A binder for this helical site on cytochrome c oxidase assembly factor 6 homolog faces mixed chemistry. Tyrosines and aliphatic side chains lie among charged ones, so covering the nonpolar surface risks taking water away from charges without offering them a new partner. All structures and outcomes here are computed predictions, and none comes from an experiment.

Target sequence: MPAPNANSRQLCYEARDKYYECRDKNPDKTEVCEEFRKMFEKSCLPSWVKHFDRKRVYEEYKKKLNTEGYKLTDE

Starting nanobody: EVQLQASGGGFVQPGGSLRLSCAASGATGNVIAMGWFRQAPGKEREFVSAIDGSGSNTHYYADSVKGRFTISRDNSKNTVYLQMNSLRAEDTATYYCAWFLIDKYGILRSYWGQGTQVTVSS

Here is the predicted structure of the unmutated complex.
Amino acid sequence: MPAPNANSRQLCYEARDKYYECRDKNPDKTEVCEEFRKMFEKSCLPSWVKHFDRKRVYEEYKKKLNTEGYKLTDE
Amino acid sequence: EVQLQASGGGFVQPGGSLRLSCAASGATGNVIAMGWFRQAPGKEREFVSAIDGSGSNTHYYADSVKGRFTISRDNSKNTVYLQMNSLRAEDTATYYCAWFLIDKYGILRSYWGQGTQVTVSS
Repeated sequence: MPAPNANSRQLCYEARDKYYECRDKNPDKTEVCEEFRKMFEKSCLPSWVKHFDRKRVYEEYKKKLNTEGYKLTDE
Repeated sequence: EVQLQASGGGFVQPGGSLRLSCAASGATGNVIAMGWFRQAPGKEREFVSAIDGSGSNTHYYADSVKGRFTISRDNSKNTVYLQMNSLRAEDTATYYCAWFLIDKYGILRSYWGQGTQVTVSS
């Protein structure tokens, strides 16, 4: 399997950033970011998509755990 | 969809021990963390302990339970445990297990067990 080159990585990172920026601006309406999600998944290897999602969510989880004990009202 | 079954609660005297179990079934991929929370009547649910799903498997404890409670897991059984020693009256609560996963959109999702009652009384 060929490794991503510098241009491929740049396209992946740009698509990732657009998706997560959309998510930051629309925290309660993730469906509005669906097209950005598709581009992110198209532009990055699946393992990289998993890596970036995990990194982002883990930081959110850790922040909530450290500041309040994890909130129980998110349902 | 993940389903969680918590068990192991009961009545115990102060100073006693109990071991809680939380078994998960269903699609349990991409786990961030697994943990225990508790809620006493009239109080907000509070954090007790958690294991990160990271490579380090870091263990976290609320200050009120450090040194007395130990969290552990058995990945082959998709089960997390809470060993509770030196129990006190203030540990009386319904104990809920929770699993935290990442969905297909990269969003944190939480799944909760039905709870198991722990009552510490002489």

Residues are numbered sequentially along each chain, not by an antibody scheme. Each round changes the baseline, meaning the best nanobody so far.

## Round 1: CDR1 and CDR2

Binder N30 hydrogen-bonds to target R54, while binder D52 packs against and hydrogen-bonds to target Y58. What does N30G+D52T do?

Result: Computed binding goes down, and the baseline stays. No reliable pose emerges, so the loss of those hydrogen bonds is only a possible cause.

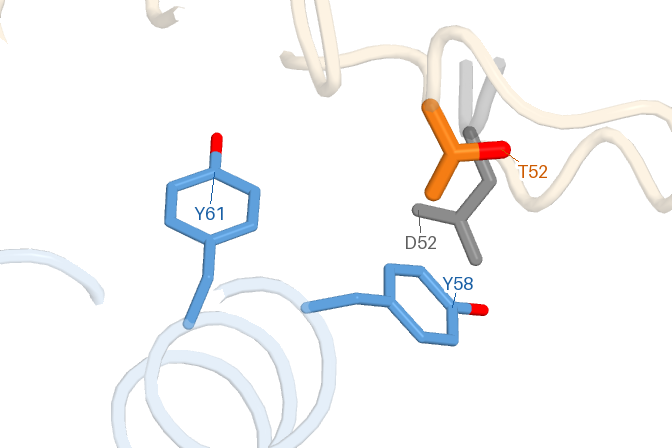
D52T beside target Y58 and Y61, with the old side chain gray, the new one orange and target residues blue. Dashes in these pictures mark polar contacts in a single prediction; the text goes by what most predictions agree on, which may be fewer bonds.

## Round 2: Position 104

The backbone of binder K104, in CDR3, hydrogen-bonds to target R37. How does K104W fare?

Result: The change is computed to be unfavorable and is dropped. The pose is uncertain, and a backbone bond alone does not explain why this side chain matters.

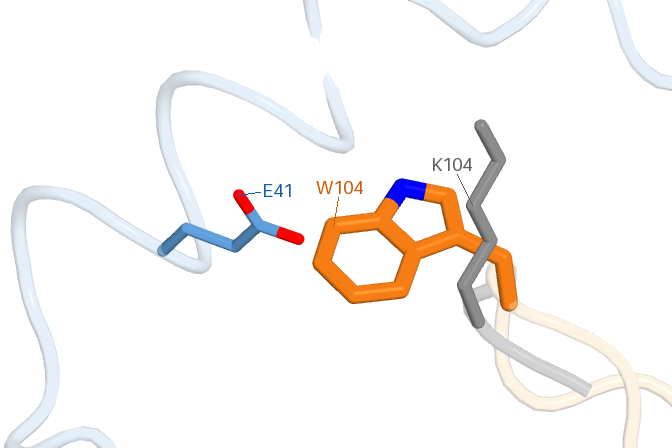
K104W beside target E41.

## Round 3: Position 110

Binder S110, in CDR3, only grazes target D74 and E75. What happens when S110T adds a methyl group?

Result: The modelled interface improves, and S110T joins the baseline. The threonine merely brushes target K64, so the contacts leave the gain unexplained.

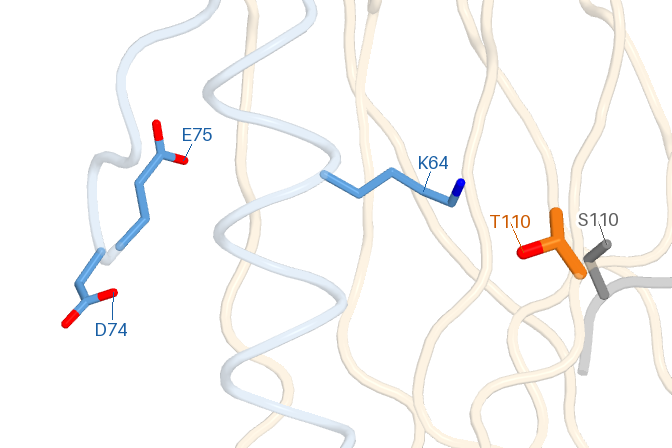
S110T with target K64, D74 and E75.

## Round 4: Two amides

In CDR3, F100 rests on target Y61, and I102 on target D53, R54 and V57. How does F100N+I102Q compare?

Result: Computed binding goes down sharply, and both changes are discarded. No dependable pose forms. Polar amides probably cover the target's ring and aliphatic surfaces poorly, though either change could be responsible.

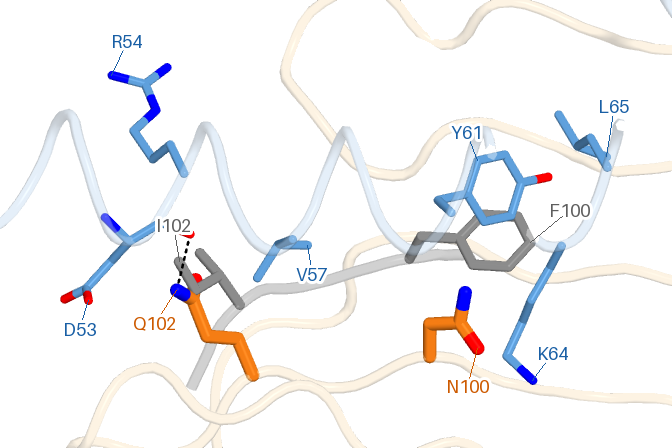
F100N+I102Q near target D53, R54, V57 and Y61.

## Round 5: Two tyrosines

Binder S54, in CDR2, skims target R54, which binder I102 contacts along with target D53 and V57. What follows from S54Y+I102Y?

Result: The modelled interface deteriorates greatly, so the baseline holds. The binder's placement is unclear, but a ring may be too bulky at position 102.

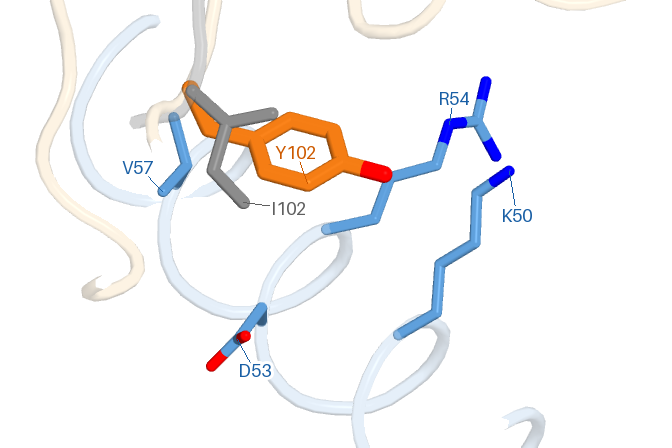
I102Y among target K50, D53, R54 and V57.

## Round 6: CDR2 and CDR3

Binder D52 hydrogen-bonds to target Y58, and the backbone of binder Y105 to target Y19. Binder I107 lies against target R23 and T30. How does D52W+Y105L+I107E fare?

Result: The set is computed to be strongly unfavorable and is dropped. Without a trustworthy pose, added bulk at 52 and charge at 107 are suspects only.

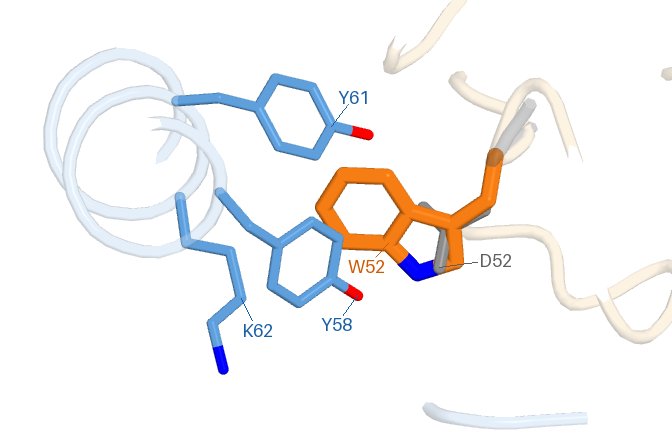
D52W overlaid on the earlier pose, near target Y58, Y61 and K62.

## Round 7: Three aliphatic positions

In CDR1, I32 contacts target R54, V57, Y58 and Y61. In CDR3, I107 meets target R23 and T30, and L108 covers target V57, E60 and Y61. What does I32T+I107A+L108R do?

Result: Computed binding goes down steeply, and nothing is kept. The pose is unresolved, but shrinking two nonpolar side chains and charging a third plausibly removes much of the packing.

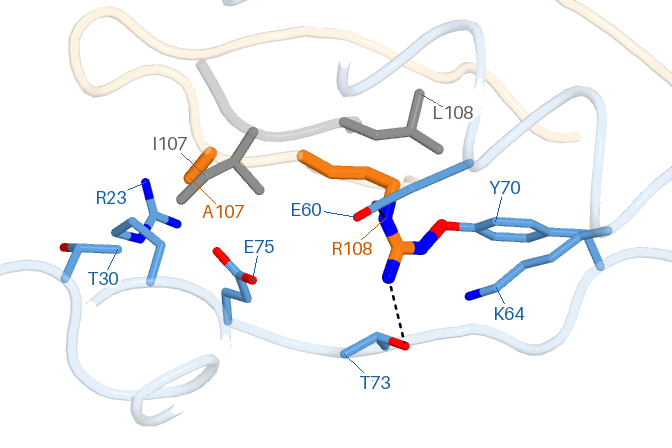
I107A+L108R near target R23, T30, E60 and K64.

## Round 8: Moving a charge

The backbone of binder V31 hydrogen-bonds to target R54, and binder D52 bonds to target Y58. What is the effect of V31E+D52I?

Result: The modelled interface deteriorates badly, with no clear pose, and the baseline stands. Isoleucine cannot replace aspartate's side-chain hydrogen bond, which may contribute.

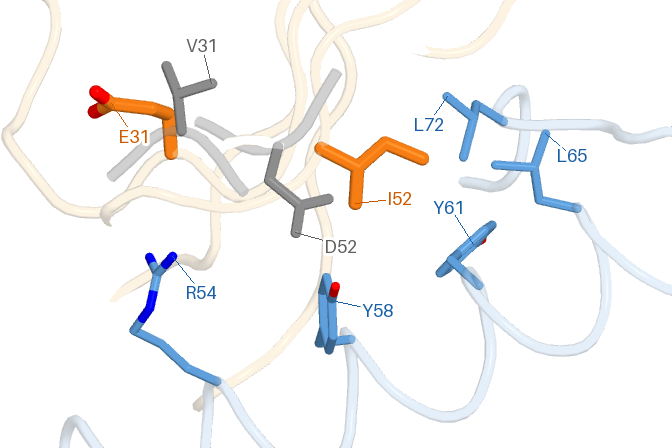
V31E+D52I near target R54, Y58 and Y61.

## Round 9: Position 105

Binder Y105 reaches target Y19 through a backbone hydrogen bond. How does Y105T compare?

Result: This single change is computed to be highly unfavorable and is discarded. No pose is reliable enough to show why. Threonine branches next to the backbone and might distort the loop.

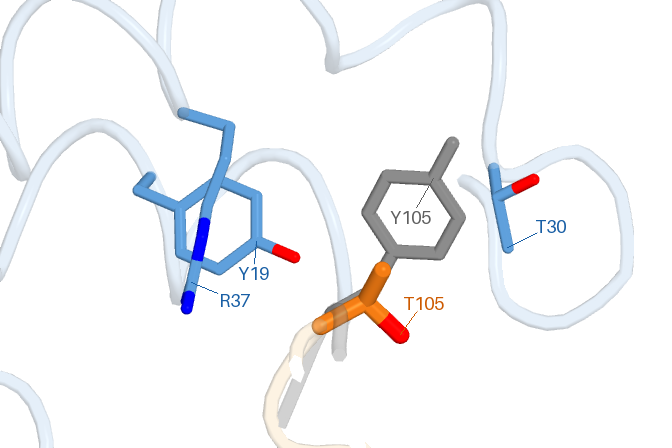
Y105T overlaid on the earlier pose, with target Y19, T30 and R37.

## Round 10: Positions 100 and 102

Binder F100 sits against target Y61, and binder I102 against target D53, R54 and V57. What comes of F100L+I102R?

Result: Computed binding goes down heavily, and the baseline remains. The geometry is uncertain. Arginine could pair with target D53 but might be repelled by target R54, while leucine gives up aromatic packing.

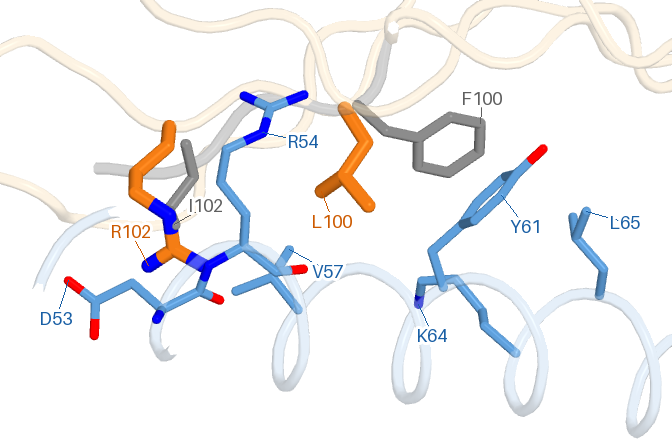
F100L+I102R overlaid on the earlier pose, near target D53, R54, V57 and Y61.

## Round 11: Two aromatic rings

Binder S54 lightly touches target R54, while binder L108 lies across target V57, E60 and Y61. How does S54Y+L108F fare?

Result: The modelled interface deteriorates severely, and neither change is kept. Either ring might crowd the target helix, though no convincing pose confirms this.

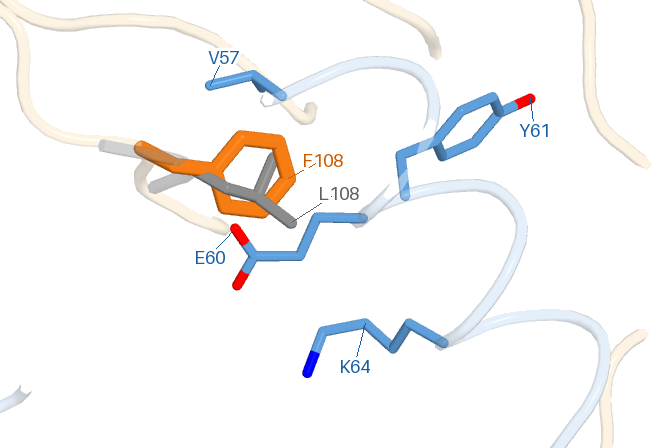
L108F overlaid on the earlier pose, beside target V57, E60, Y61 and K64.

## Round 12: CDR1 and CDR3

Binder A33 contacts target Y61, binder Y105 makes a backbone hydrogen bond to target Y19, and binder I107 meets target R23 and T30. What does A33G+Y105L+I107Y do?

Result: The modelled interface improves, and all three enter the baseline. L105 makes backbone hydrogen bonds to target Y19, R23 and R37 and packs against that last arginine. Y107 keeps the isoleucine's partners, G33 hardly reaches target Y61, and binder A50 and Y60 gain contact with target L65.

A better-seated CDR3 may explain the gain, but no single change can be credited. Y105L also appears in round 6, so that loss probably depends on its companions.

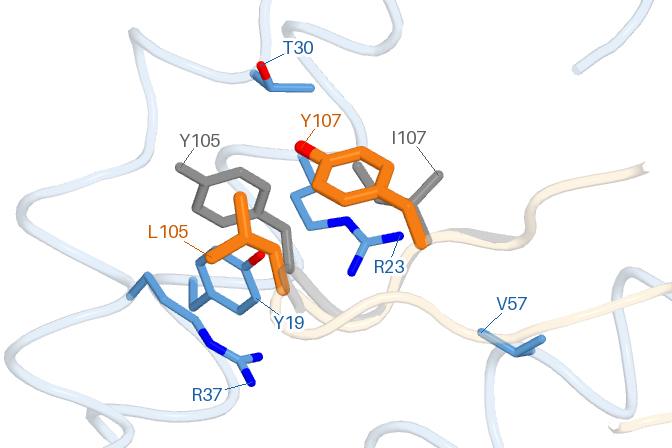
Y105L+I107Y with target Y19, R23, T30 and R37.

## Round 13: Positions 31 and 102

Binder V31 now only grazes target R54, while binder I102 still contacts target D53, R54 and V57. What follows from V31T+I102V?

Result: Computed binding goes up, and both changes are carried forward. The pose shifts, with V102 keeping the same partners. Binder N30 and the T31 backbone hydrogen-bond to target R54, and binder Y60 reaches target L72, although binder I32 leaves target V57. Together, the changes may let CDR1 settle better against the arginine.

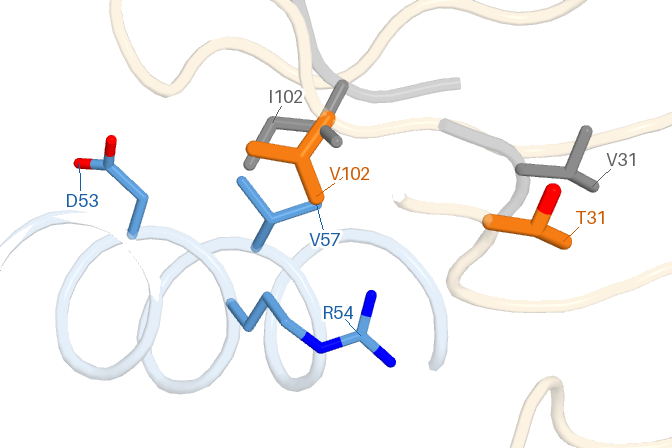
V31T+I102V beside target D53, R54 and V57.

## Round 14: Positions 102 and 107

Binder V102 touches target D53, R54 and V57, and binder Y107 touches target R23 and T30. How does V102R+Y107I compare?

Result: The pair is computed to be very unfavorable and is dropped. I107 keeps the tyrosine's partners, but R102 puts positive charge near target R54, which loses its contacts with binder N30, T31 and I32. Repulsion probably outweighs the new packing of binder I32 on target V57 and binder F100 on target K64.

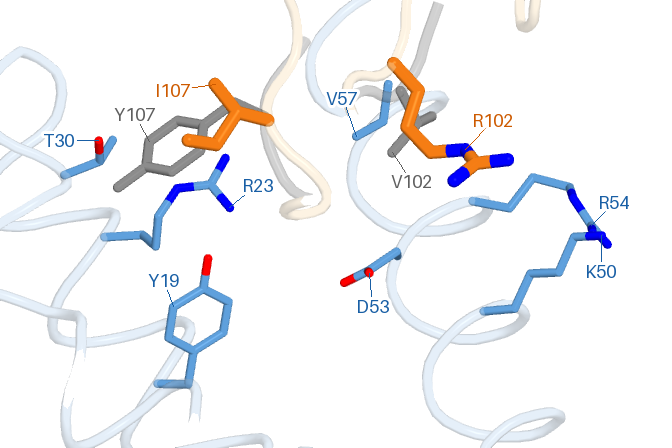
V102R+Y107I near target R23, T30, D53, R54 and V57.

## Round 15: Position 106

The backbone of binder G106 hydrogen-bonds to target R23. What happens when G106I adds a side chain?

Result: Computed binding goes down, so glycine stays. I106 keeps the bond and contacts target D53, and binder Y107 gains packing and a hydrogen bond with target P27. However, the pose shifts: binder N30 loses its bond to target R54, and binder V102 leaves target D53 and R54. The new contacts appear to displace more valuable ones.

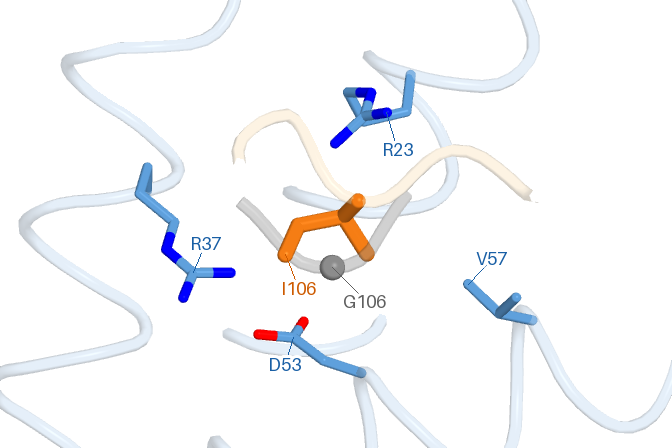
G106I among target R23, R37, D53 and V57.

## Round 16: Three larger side chains

Binder I51, in CDR2, brushes target Y61, binder G106 bonds to target R23, and binder L108 spans target V57, E60, Y61 and K64. What does I51W+G106E+L108F do?

Result: The modelled interface deteriorates sharply, and the baseline holds. The complex cannot be placed reliably, but crowding or lost glycine flexibility could be responsible.

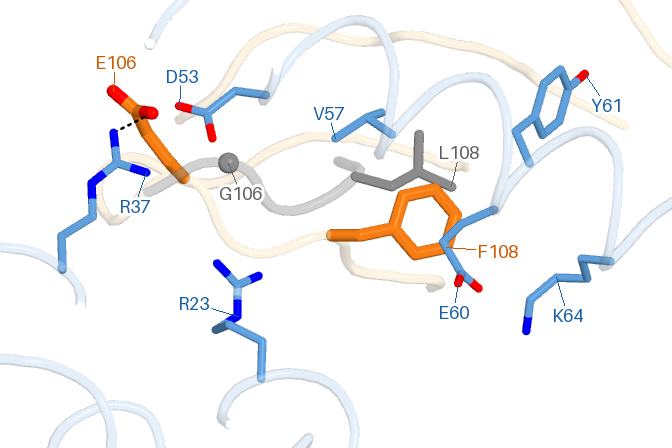
G106E+L108F near target R23, R37, V57, E60 and Y61.

## Round 17: Positions 100 and 107

Binder F100 leans on target Y61, and binder Y107 on target R23 and T30. How does F100P+Y107I fare?

Result: Computed binding goes down greatly, and both changes are discarded. The pose is in doubt. Proline removes an aromatic ring and may bend CDR3, while losing the tyrosine could also contribute.

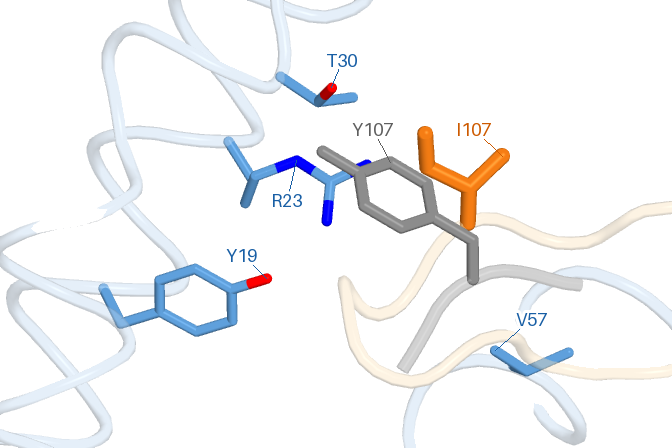
Y107I with target Y19, R23, T30 and V57.

## What the predictions favor

The best design comes from round 13 and carries V31T+A33G+I102V+Y105L+I107Y+S110T. Its interface is confidently modelled, and its computed binding is far better than the starting nanobody's.

Final sequence: EVQLQASGGGFVQPGGSLRLSCAASGATGNTIGMGWFRQAPGKEREFVSAIDGSGSNTHYYADSVKGRFTISRDNSKNTVYLQMNSLRAEDTATYYCAWFLVDKLGYLRTYWGQGTQVTVSS

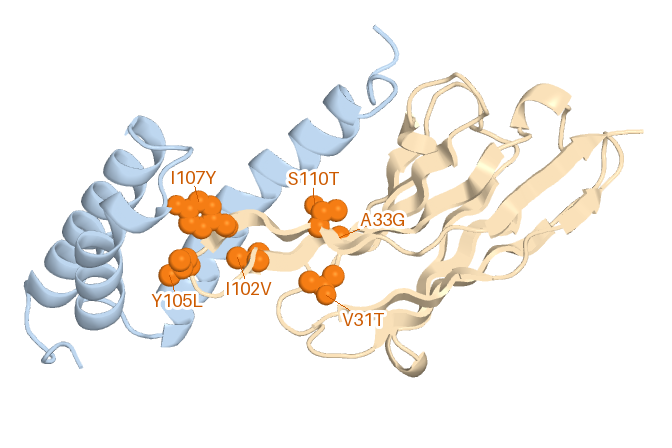
The final complex, with the target pale blue, the binder pale orange and side chains that differ from the start as orange spheres.

The predictions favor nonpolar cover for the target helix from D53 to L65, supplied by binder I32, aromatic F100, compact V102 and aliphatic L108, with F47, A50 and Y60 around target L65. Hydrogen bonds flank this patch: binder N30 and the T31 backbone engage target R54, and binder D52 engages target Y58 and Y61.

The binder's backbone from 104 to 106 holds target Y19, R23 and R37. This loop fares best with lysine at 104, leucine at 105, glycine at 106 and tyrosine packing alongside at 107. Threonine is preferred to serine at 110.

Single changes argue against tryptophan at 104, threonine at 105 and isoleucine at 106. Combined changes suggest, less certainly, avoiding replacements for binder D52, F100 or L108, and keeping large or polar side chains away from 102, especially a positive charge beside target R54.